Interviewer: The target is a DUF2147 domain-containing protein from Candidatus Opimibacter skivensis: MKTLLSTLIFFLMGLTSIYPQDYSLVGTWQGTKDGETGKFIFDKKGYAIMDQGGEKIGGKKYIAQGMTLKVIYDVNPTTDPKTIDFIIKKVDDDTEITRMVGIYKFVNEKTLILNLNTLDKVRPRKFDPHGEDQIVLSKIR

The starting binder is a nanobody: QVQLQESGGGLVQPGGSLRLSCAASGSNVRRYVFGWYRQPPGKQREWVATIERTGRTSYADSVKGRFAISRDNAKNTVYLQMNDLKPEDTAVYYCNAKRLFLDSWGQGTQVTVSS

In silico complex, binder last:
């Protein structure tokens, strides 16, 4: 039995674990933009909630303009930058009313940068620290 | 959430001016981004102007230099000053208020520019 085989296995195993896997969006994230503090809440079932000024909007059921609505978040973590869509749908028949398209990245497990176009459904192509659509979020739950 | 009511539309000659008002009521009005959109006869609704929460403005190319959007947070009112009006500005003008996951529209006000 030869010790050279053990050395090769150790060296190869070291190469296969260079980078951590993607962090989870699931949880409660808090940020401040232009003096306003707000939270994004992503659940395991794919619903998203925005909580700002004591008002929660989105999730699996909320009412706006006489409609009963829900907000699904949908991600593609395999693109660069990673993409996120917030999809507003009618609860009754699952009809998509609109969507907001964005990009995201984790700085670490507890820090998320989100860039979201709420105006014209054109996906941002890059992060802009001075951009109005970008917010830094800290995981609080 | 917010409700929106436009006013100030009417009939005007080419080269004339109008000021549209959009009164917003409800909660958290200052947190909304406001916009004006218009729907010309027989056409799809198109974007005209936006004013951010910070007061930053942007305009469609067709109205730059002629239109000015502004907001008065004390009165919860958004304005569209329209100068040098042209027949192609004829449309129903809609006020819009956006906040993440919320998208509110007024009922519209008619602007007619006729020679």
């Amino acid at each position: 039995m030869k010790t050279l085989l053990s050395t090769l296995i150790f060296f190869l195993m070291g190469l296969t674990s260079i980078y951590p896997q993607d962090y989870s969006l699931v949880g409660t994230w808090q940020g401040t933009k232009d003096g306003e503090t707000g939270k994004f809440i992503f659940d395991k079932k794919g619903y998203a909630i925005m909580d700002q000024g004591g008002e929660k909007i989105g999730g699996k059921k909320y009412i706006a303009q006489g409609m009963t609505l829900k907000v699904i978040y949908d991600v593609n973590p395999t693109t660069d930058p990673k993409t996120i869509d917030f999809i507003i749908k009618k609860v009754d028949d699952d009809t998509e009313i609109t969507r907001m398209v964005g990009i995201y990245k984790f700085v670490n497990e507890k820090t998320l940068i989100l860039n979201l176009n709420t105006l014209d459904k054109v996906r941002p192509r890059k992060f802009d620290p001075h951009g109005e659509d970008q917010i830094v979020l800290s995981k609080i739950r | 959430q917010v409700q929106l009511q436009e006013s100030g539309g009417g009939l005007v000659q080419p080269g004339g001016s109008l000021r549209l008002s959009c009164a917003a009521s409800g909660s958290n009005v200052r947190r909304y981004v406001f916009g004006w959109y218009r729907q010309p006869p027989g056409k799809q609704r198109e974007w005209v102007a936006t004013i951010e929460r910070t007061g930053r403005t942007s305009y469609a190319d067709s109205v730059k230099g002629r239109f000015a959007i502004s907001r008065d947070n004390a009165k919860n009112t958004v304005y569209l000053q329209m100068n040098d009006l042209k027949p192609e500005d004829t449309a129903v003008y809609y006020c819009n208020a956006k906040r993440l996951f919320l998208d509110s529209w007024g009922q519209g006000t008619q602007v007619t520019v006729s020679s």

Where do they meet?

Designer: Mostly on the target's strands. The binder's CDR3 loop covers a hydrophobic patch including Phe40, Met50, Ile57 and Met100, near the target's acidic Asp34, Glu36, Glu55 and Glu132. Numbering is sequential along each chain, not an antibody scheme. All structures and binding effects here are computed, not measured.

Interviewer: What does mutating the binder's leucine 100 to glutamine do?

Designer: Computed binding goes down sharply. Leu100, in CDR3, nestles against target Phe40, Met50, Met100 and Leu116, whereas the variant has no reliable placement. A polar amide probably suits that greasy patch poorly.

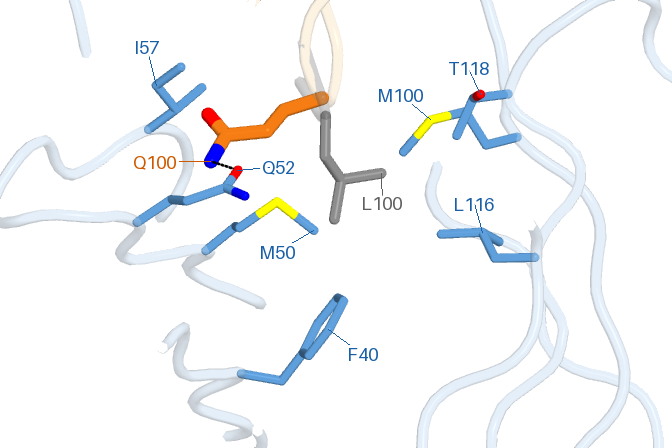
Leucine 100 to glutamine, old side chain gray and new orange, with target residues including Phe40, Met50 and Met100 in blue. Throughout, dashed lines are the polar contacts of just the one model drawn; only those that persist from model to model count as bonds in the text.

Interviewer: And arginine 30 to serine, in CDR1?

Designer: It is predicted to diminish binding. Arg30 forms a salt bridge with target Glu36, which serine cannot replace, and the variant's position is uncertain.

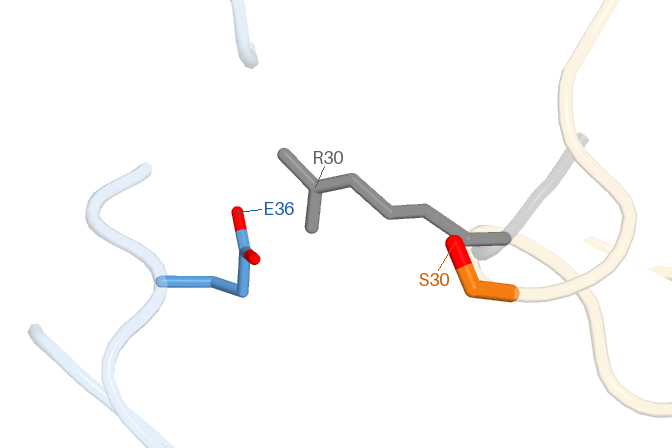
Arginine 30 to serine, overlaid on the earlier design's pose, beside target Glu36.

Interviewer: Phenylalanine 101 to methionine, in CDR3?

Designer: Computed binding falls steeply. Phe101 touches target Met50, Ile57, Val71 and Phe86, among others. With methionine no convincing complex emerges, perhaps because a flexible chain fills that space less well than a ring.

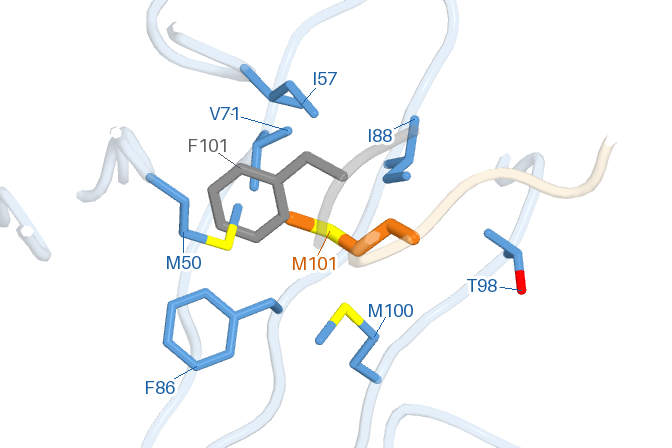
Phenylalanine 101 to methionine near target Met50, Ile57 and Val71.

Interviewer: What about arginine 31 to tyrosine with leucine 100 to phenylalanine?

Designer: The pair is predicted to boost binding, so this becomes the parent, the design that further mutations build on. In CDR1, Tyr31 gives up arginine's salt bridge to target Glu36 but stays against Gln52. Phe100 keeps target Met50 and Met100 and reaches Gln52 and Ile57. Better packing may outweigh the lost polar links, which include binder Arg53's bridge to target Asp34, but neither mutation can be credited alone.

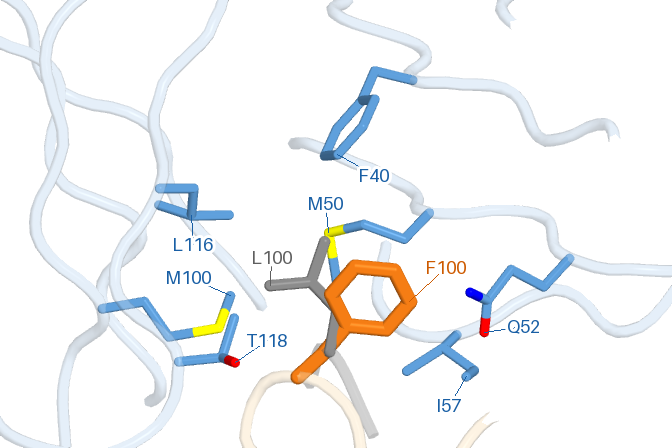
Leucine 100 to phenylalanine among target Met50, Gln52, Ile57 and Met100.

Interviewer: Threonine 54 to glycine, in CDR2?

Designer: Computed binding goes up, and Gly54 joins the parent. Both residues merely graze target Asp34 and Glu132, so the contacts don't explain the gain.

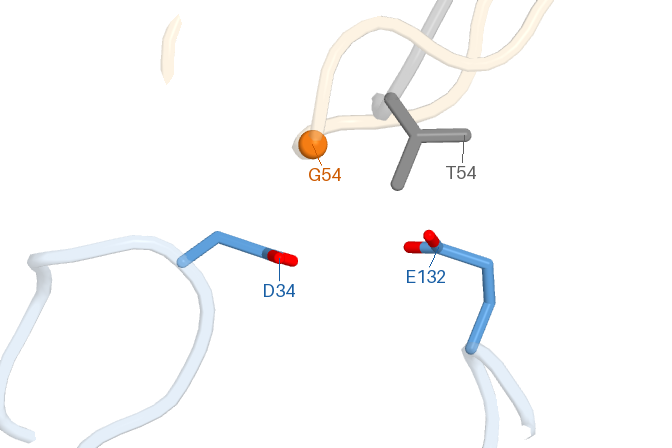
Threonine 54 to glycine near target Asp34 and Glu132.

Interviewer: This step pairs arginine 53 to glutamate with phenylalanine 100 to leucine. What happens?

Designer: It is predicted to diminish binding greatly. Arg53, in CDR2, brushes target Asp34 and Glu132, while Glu53 finds no lasting partner. Leu100 trades target Gln52 and Ile57 for Leu116. Charge repulsion and the missing ring could both contribute.

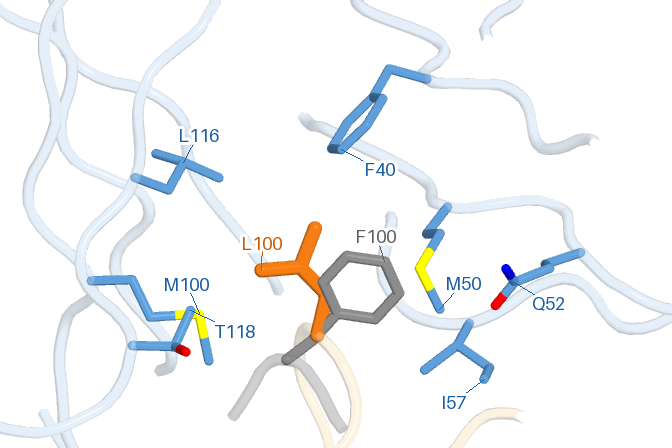
Phenylalanine 100 to leucine among target Phe40, Met50, Ile57 and Leu116.

Interviewer: Phenylalanine 100 to glutamate with phenylalanine 101 to tryptophan?

Designer: Computed binding goes far down. The parent's two rings cover the hydrophobic patch, and the variant has no dependable fit. Burying a charge is probably costly, and tryptophan may be too bulky, but their effects aren't separated.

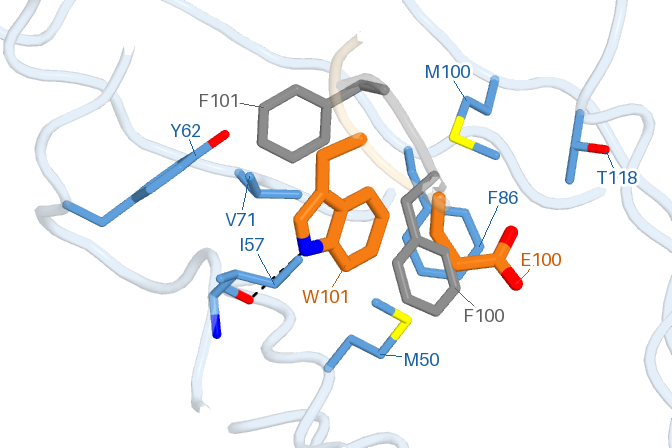
Phenylalanine 100 to glutamate and phenylalanine 101 to tryptophan near target Met50, Ile57 and Tyr62.

Interviewer: How does glycine 54 to aspartate fare?

Designer: Computed binding goes down. Where glycine hardly meets the target, aspartate presses against its Asp34, and the two negative charges presumably repel.

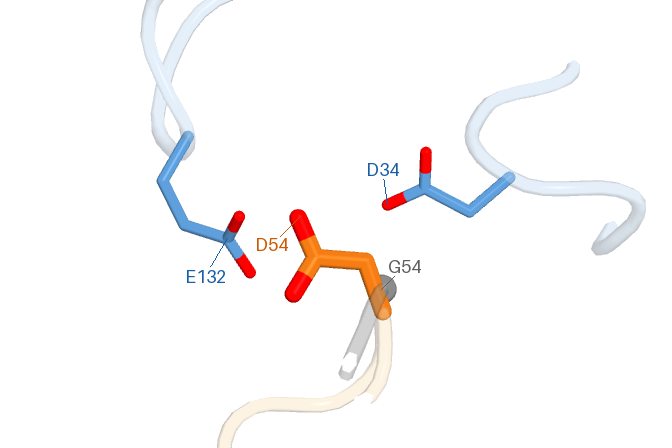
Glycine 54 to aspartate beside target Asp34 and Glu132.

Interviewer: Aspartate 103 to glutamate, in CDR3?

Designer: Predicted binding is essentially unchanged, so the parent stays. Asp103 only skims target Gln65, while Glu103 makes a backbone hydrogen bond with it. Binder Lys98 loses touch with target Leu119, possibly offsetting that.

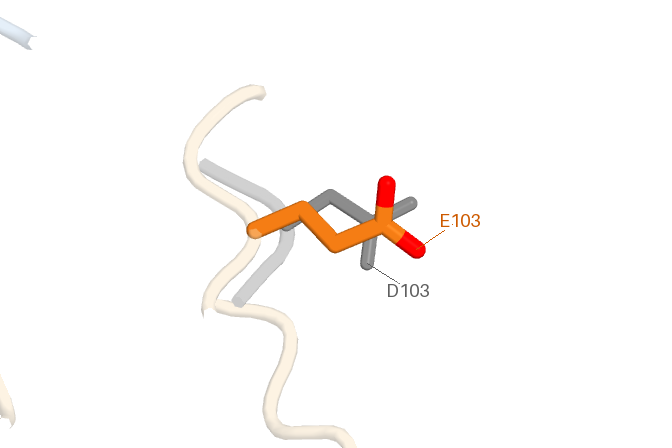
Aspartate 103 to glutamate, with no target residue close enough to draw.

Interviewer: Arginine 99 to tyrosine with phenylalanine 100 to leucine?

Designer: Together they are predicted to diminish binding. In CDR3, Tyr99 preserves arginine's hydrogen bond to target Gln52 and its packing against Gln52 and Ile57, but not the salt bridge to Glu55. Leu100 loses target Phe40 and Gln52. Either loss could matter.

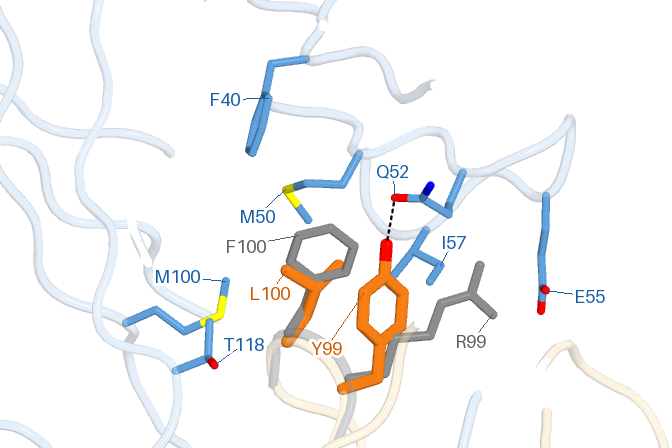
Arginine 99 to tyrosine and phenylalanine 100 to leucine near target Phe40, Gln52 and Glu55.

Interviewer: And arginine 99 to serine alone?

Designer: Computed binding drops heavily, with no trustworthy pose. Serine is neutral and probably too short to replace arginine's links to target Gln52, Glu55 and Ile57.

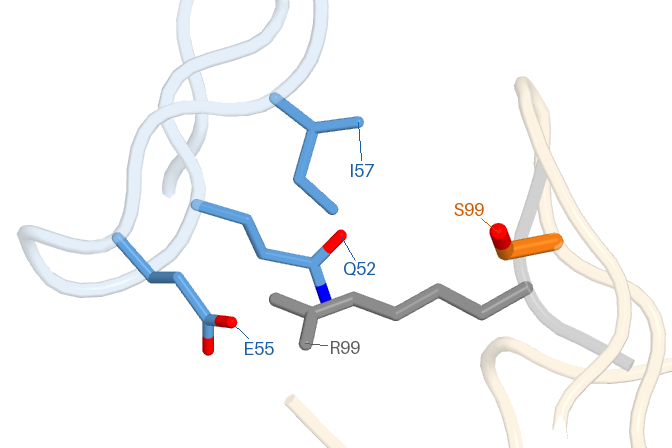
Arginine 99 to serine beside target Gln52, Glu55 and Ile57.

Interviewer: Arginine 99 to aspartate?

Designer: That is predicted to diminish binding severely. The arrangement is unresolved, but an acid replacing the partner of target Glu55 would plausibly turn attraction into repulsion.

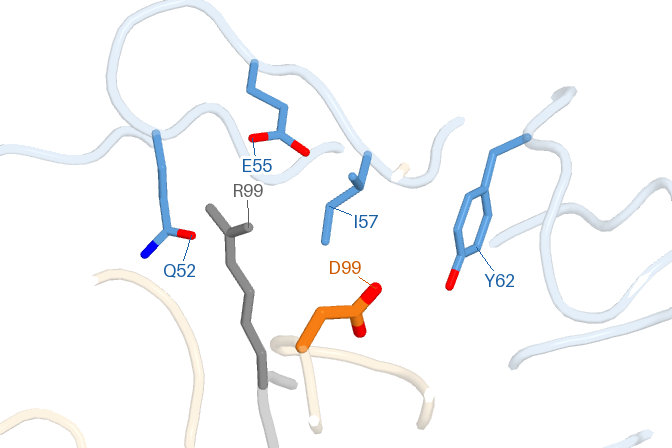
Arginine 99 to aspartate near target Gln52, Glu55, Ile57 and Tyr62.

Interviewer: Serine 27 to tryptophan with phenylalanine 100 to proline?

Designer: Computed binding plunges, and the binder cannot be placed with confidence. Ser27, in CDR1, scarcely reaches target Glu55, whereas Phe100 sits in the hydrophobic patch. Proline removes the aromatic ring and may distort CDR3, though tryptophan could contribute too.

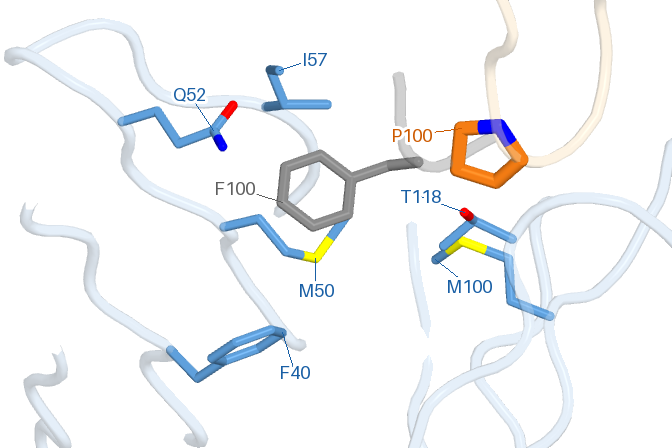
Phenylalanine 100 to proline, overlaid on the earlier design's pose, near target Phe40, Met50 and Met100.

Interviewer: Arginine 30 to leucine with arginine 99 to asparagine?

Designer: Computed binding goes down a long way, leaving no clear pose. The arginines pair with target Glu36 and Glu55 respectively, and losing both salt bridges is a likely cause.

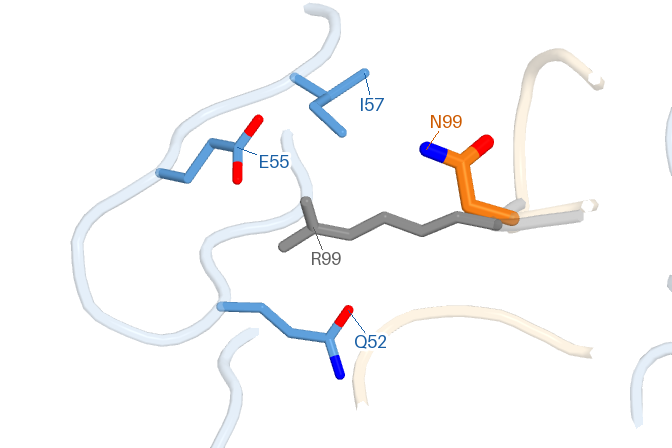
Arginine 99 to asparagine beside target Gln52, Glu55 and Ile57.

Interviewer: Glutamate 52 to tyrosine, in CDR2?

Designer: This step is predicted to boost binding and is carried into the parent. Binder Glu52 lies against target Glu132, acid beside acid. Tyr52 keeps that contact without the charge and adds target Leu119, while binder Arg56 now leans on Glu132. Relieved repulsion and added packing probably both help.

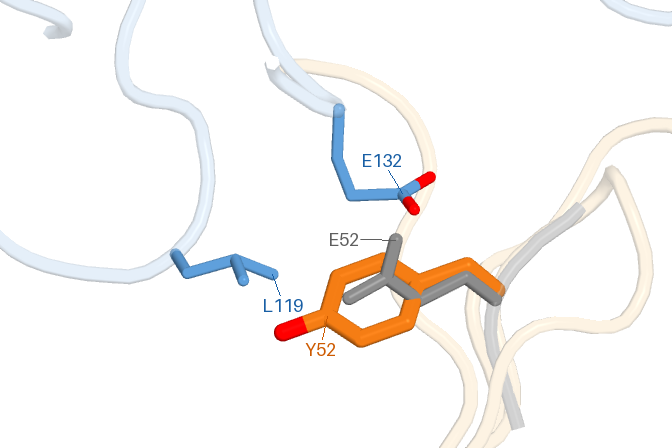
Glutamate 52 to tyrosine beside target Leu119 and Glu132.

Interviewer: Serine 27 to threonine with phenylalanine 101 to tyrosine?

Designer: Computed binding goes down sharply. Thr27 loses serine's faint touch on target Glu55, and Tyr101 meets the same residues as Phe101, so the contacts explain little. A hydroxyl in hydrophobic surroundings may be costly, but this step doesn't isolate it.

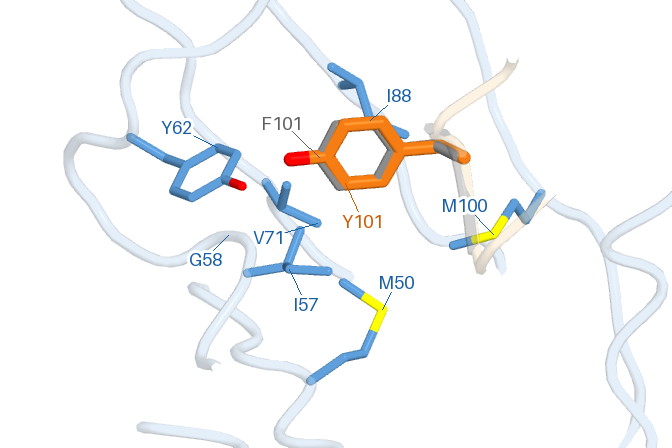
Phenylalanine 101 to tyrosine among target Met50, Tyr62, Val71 and Ile88.

Interviewer: What does arginine 30 to serine do in this parent?

Designer: It is again predicted to diminish binding. Ser30 hydrogen bonds to target Glu36, apparently a poor substitute for arginine's salt bridge and packing there.

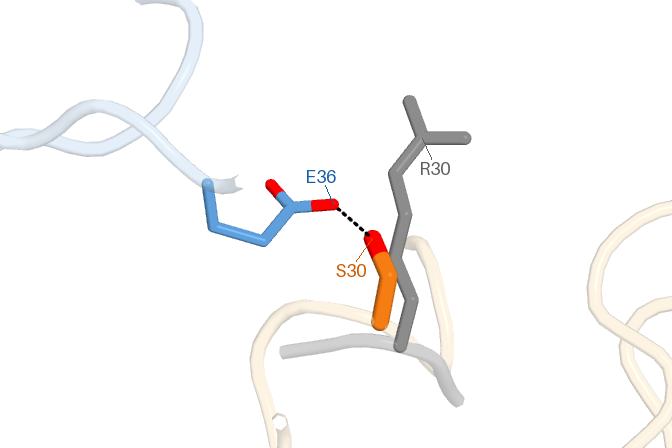
Arginine 30 to serine beside target Glu36.

Interviewer: Which design comes out best?

Designer: The one combining arginine 31 to tyrosine, glutamate 52 to tyrosine, threonine 54 to glycine and leucine 100 to phenylalanine: QVQLQESGGGLVQPGGSLRLSCAASGSNVRYYVFGWYRQPPGKQREWVATIYRGGRTSYADSVKGRFAISRDNAKNTVYLQMNDLKPEDTAVYYCNAKRFFLDSWGQGTQVTVSS

Its computed binding is far above the starting design's, with moderate confidence in the predicted interface.

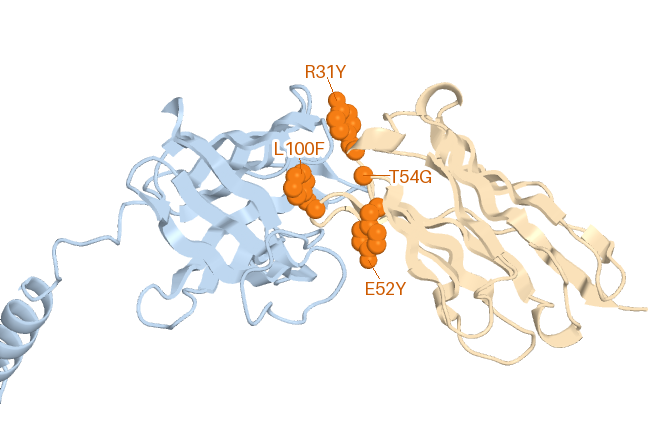
The final complex, target pale blue and binder pale orange, with side chains that differ from the start as orange spheres.

Interviewer: So what does this target want from a binder?

Designer: The predictions favor a hydrophobic center flanked by positive charge. Binder Phe100 and Phe101 cover the patch around target Met50, Ile57 and Met100, while binder Arg30 and Arg99 pair with target Glu36 and Glu55. In CDR2 they favor tyrosine at 52, against target Leu119 and Glu132, and glycine at 54. Binder Tyr31 is supported only in combination with Phe100. They disfavor replacing either of those arginines, putting polar side chains at binder position 100, exchanging Phe101 even for methionine, and placing acids beside the target's Asp34, Glu55 or Glu132.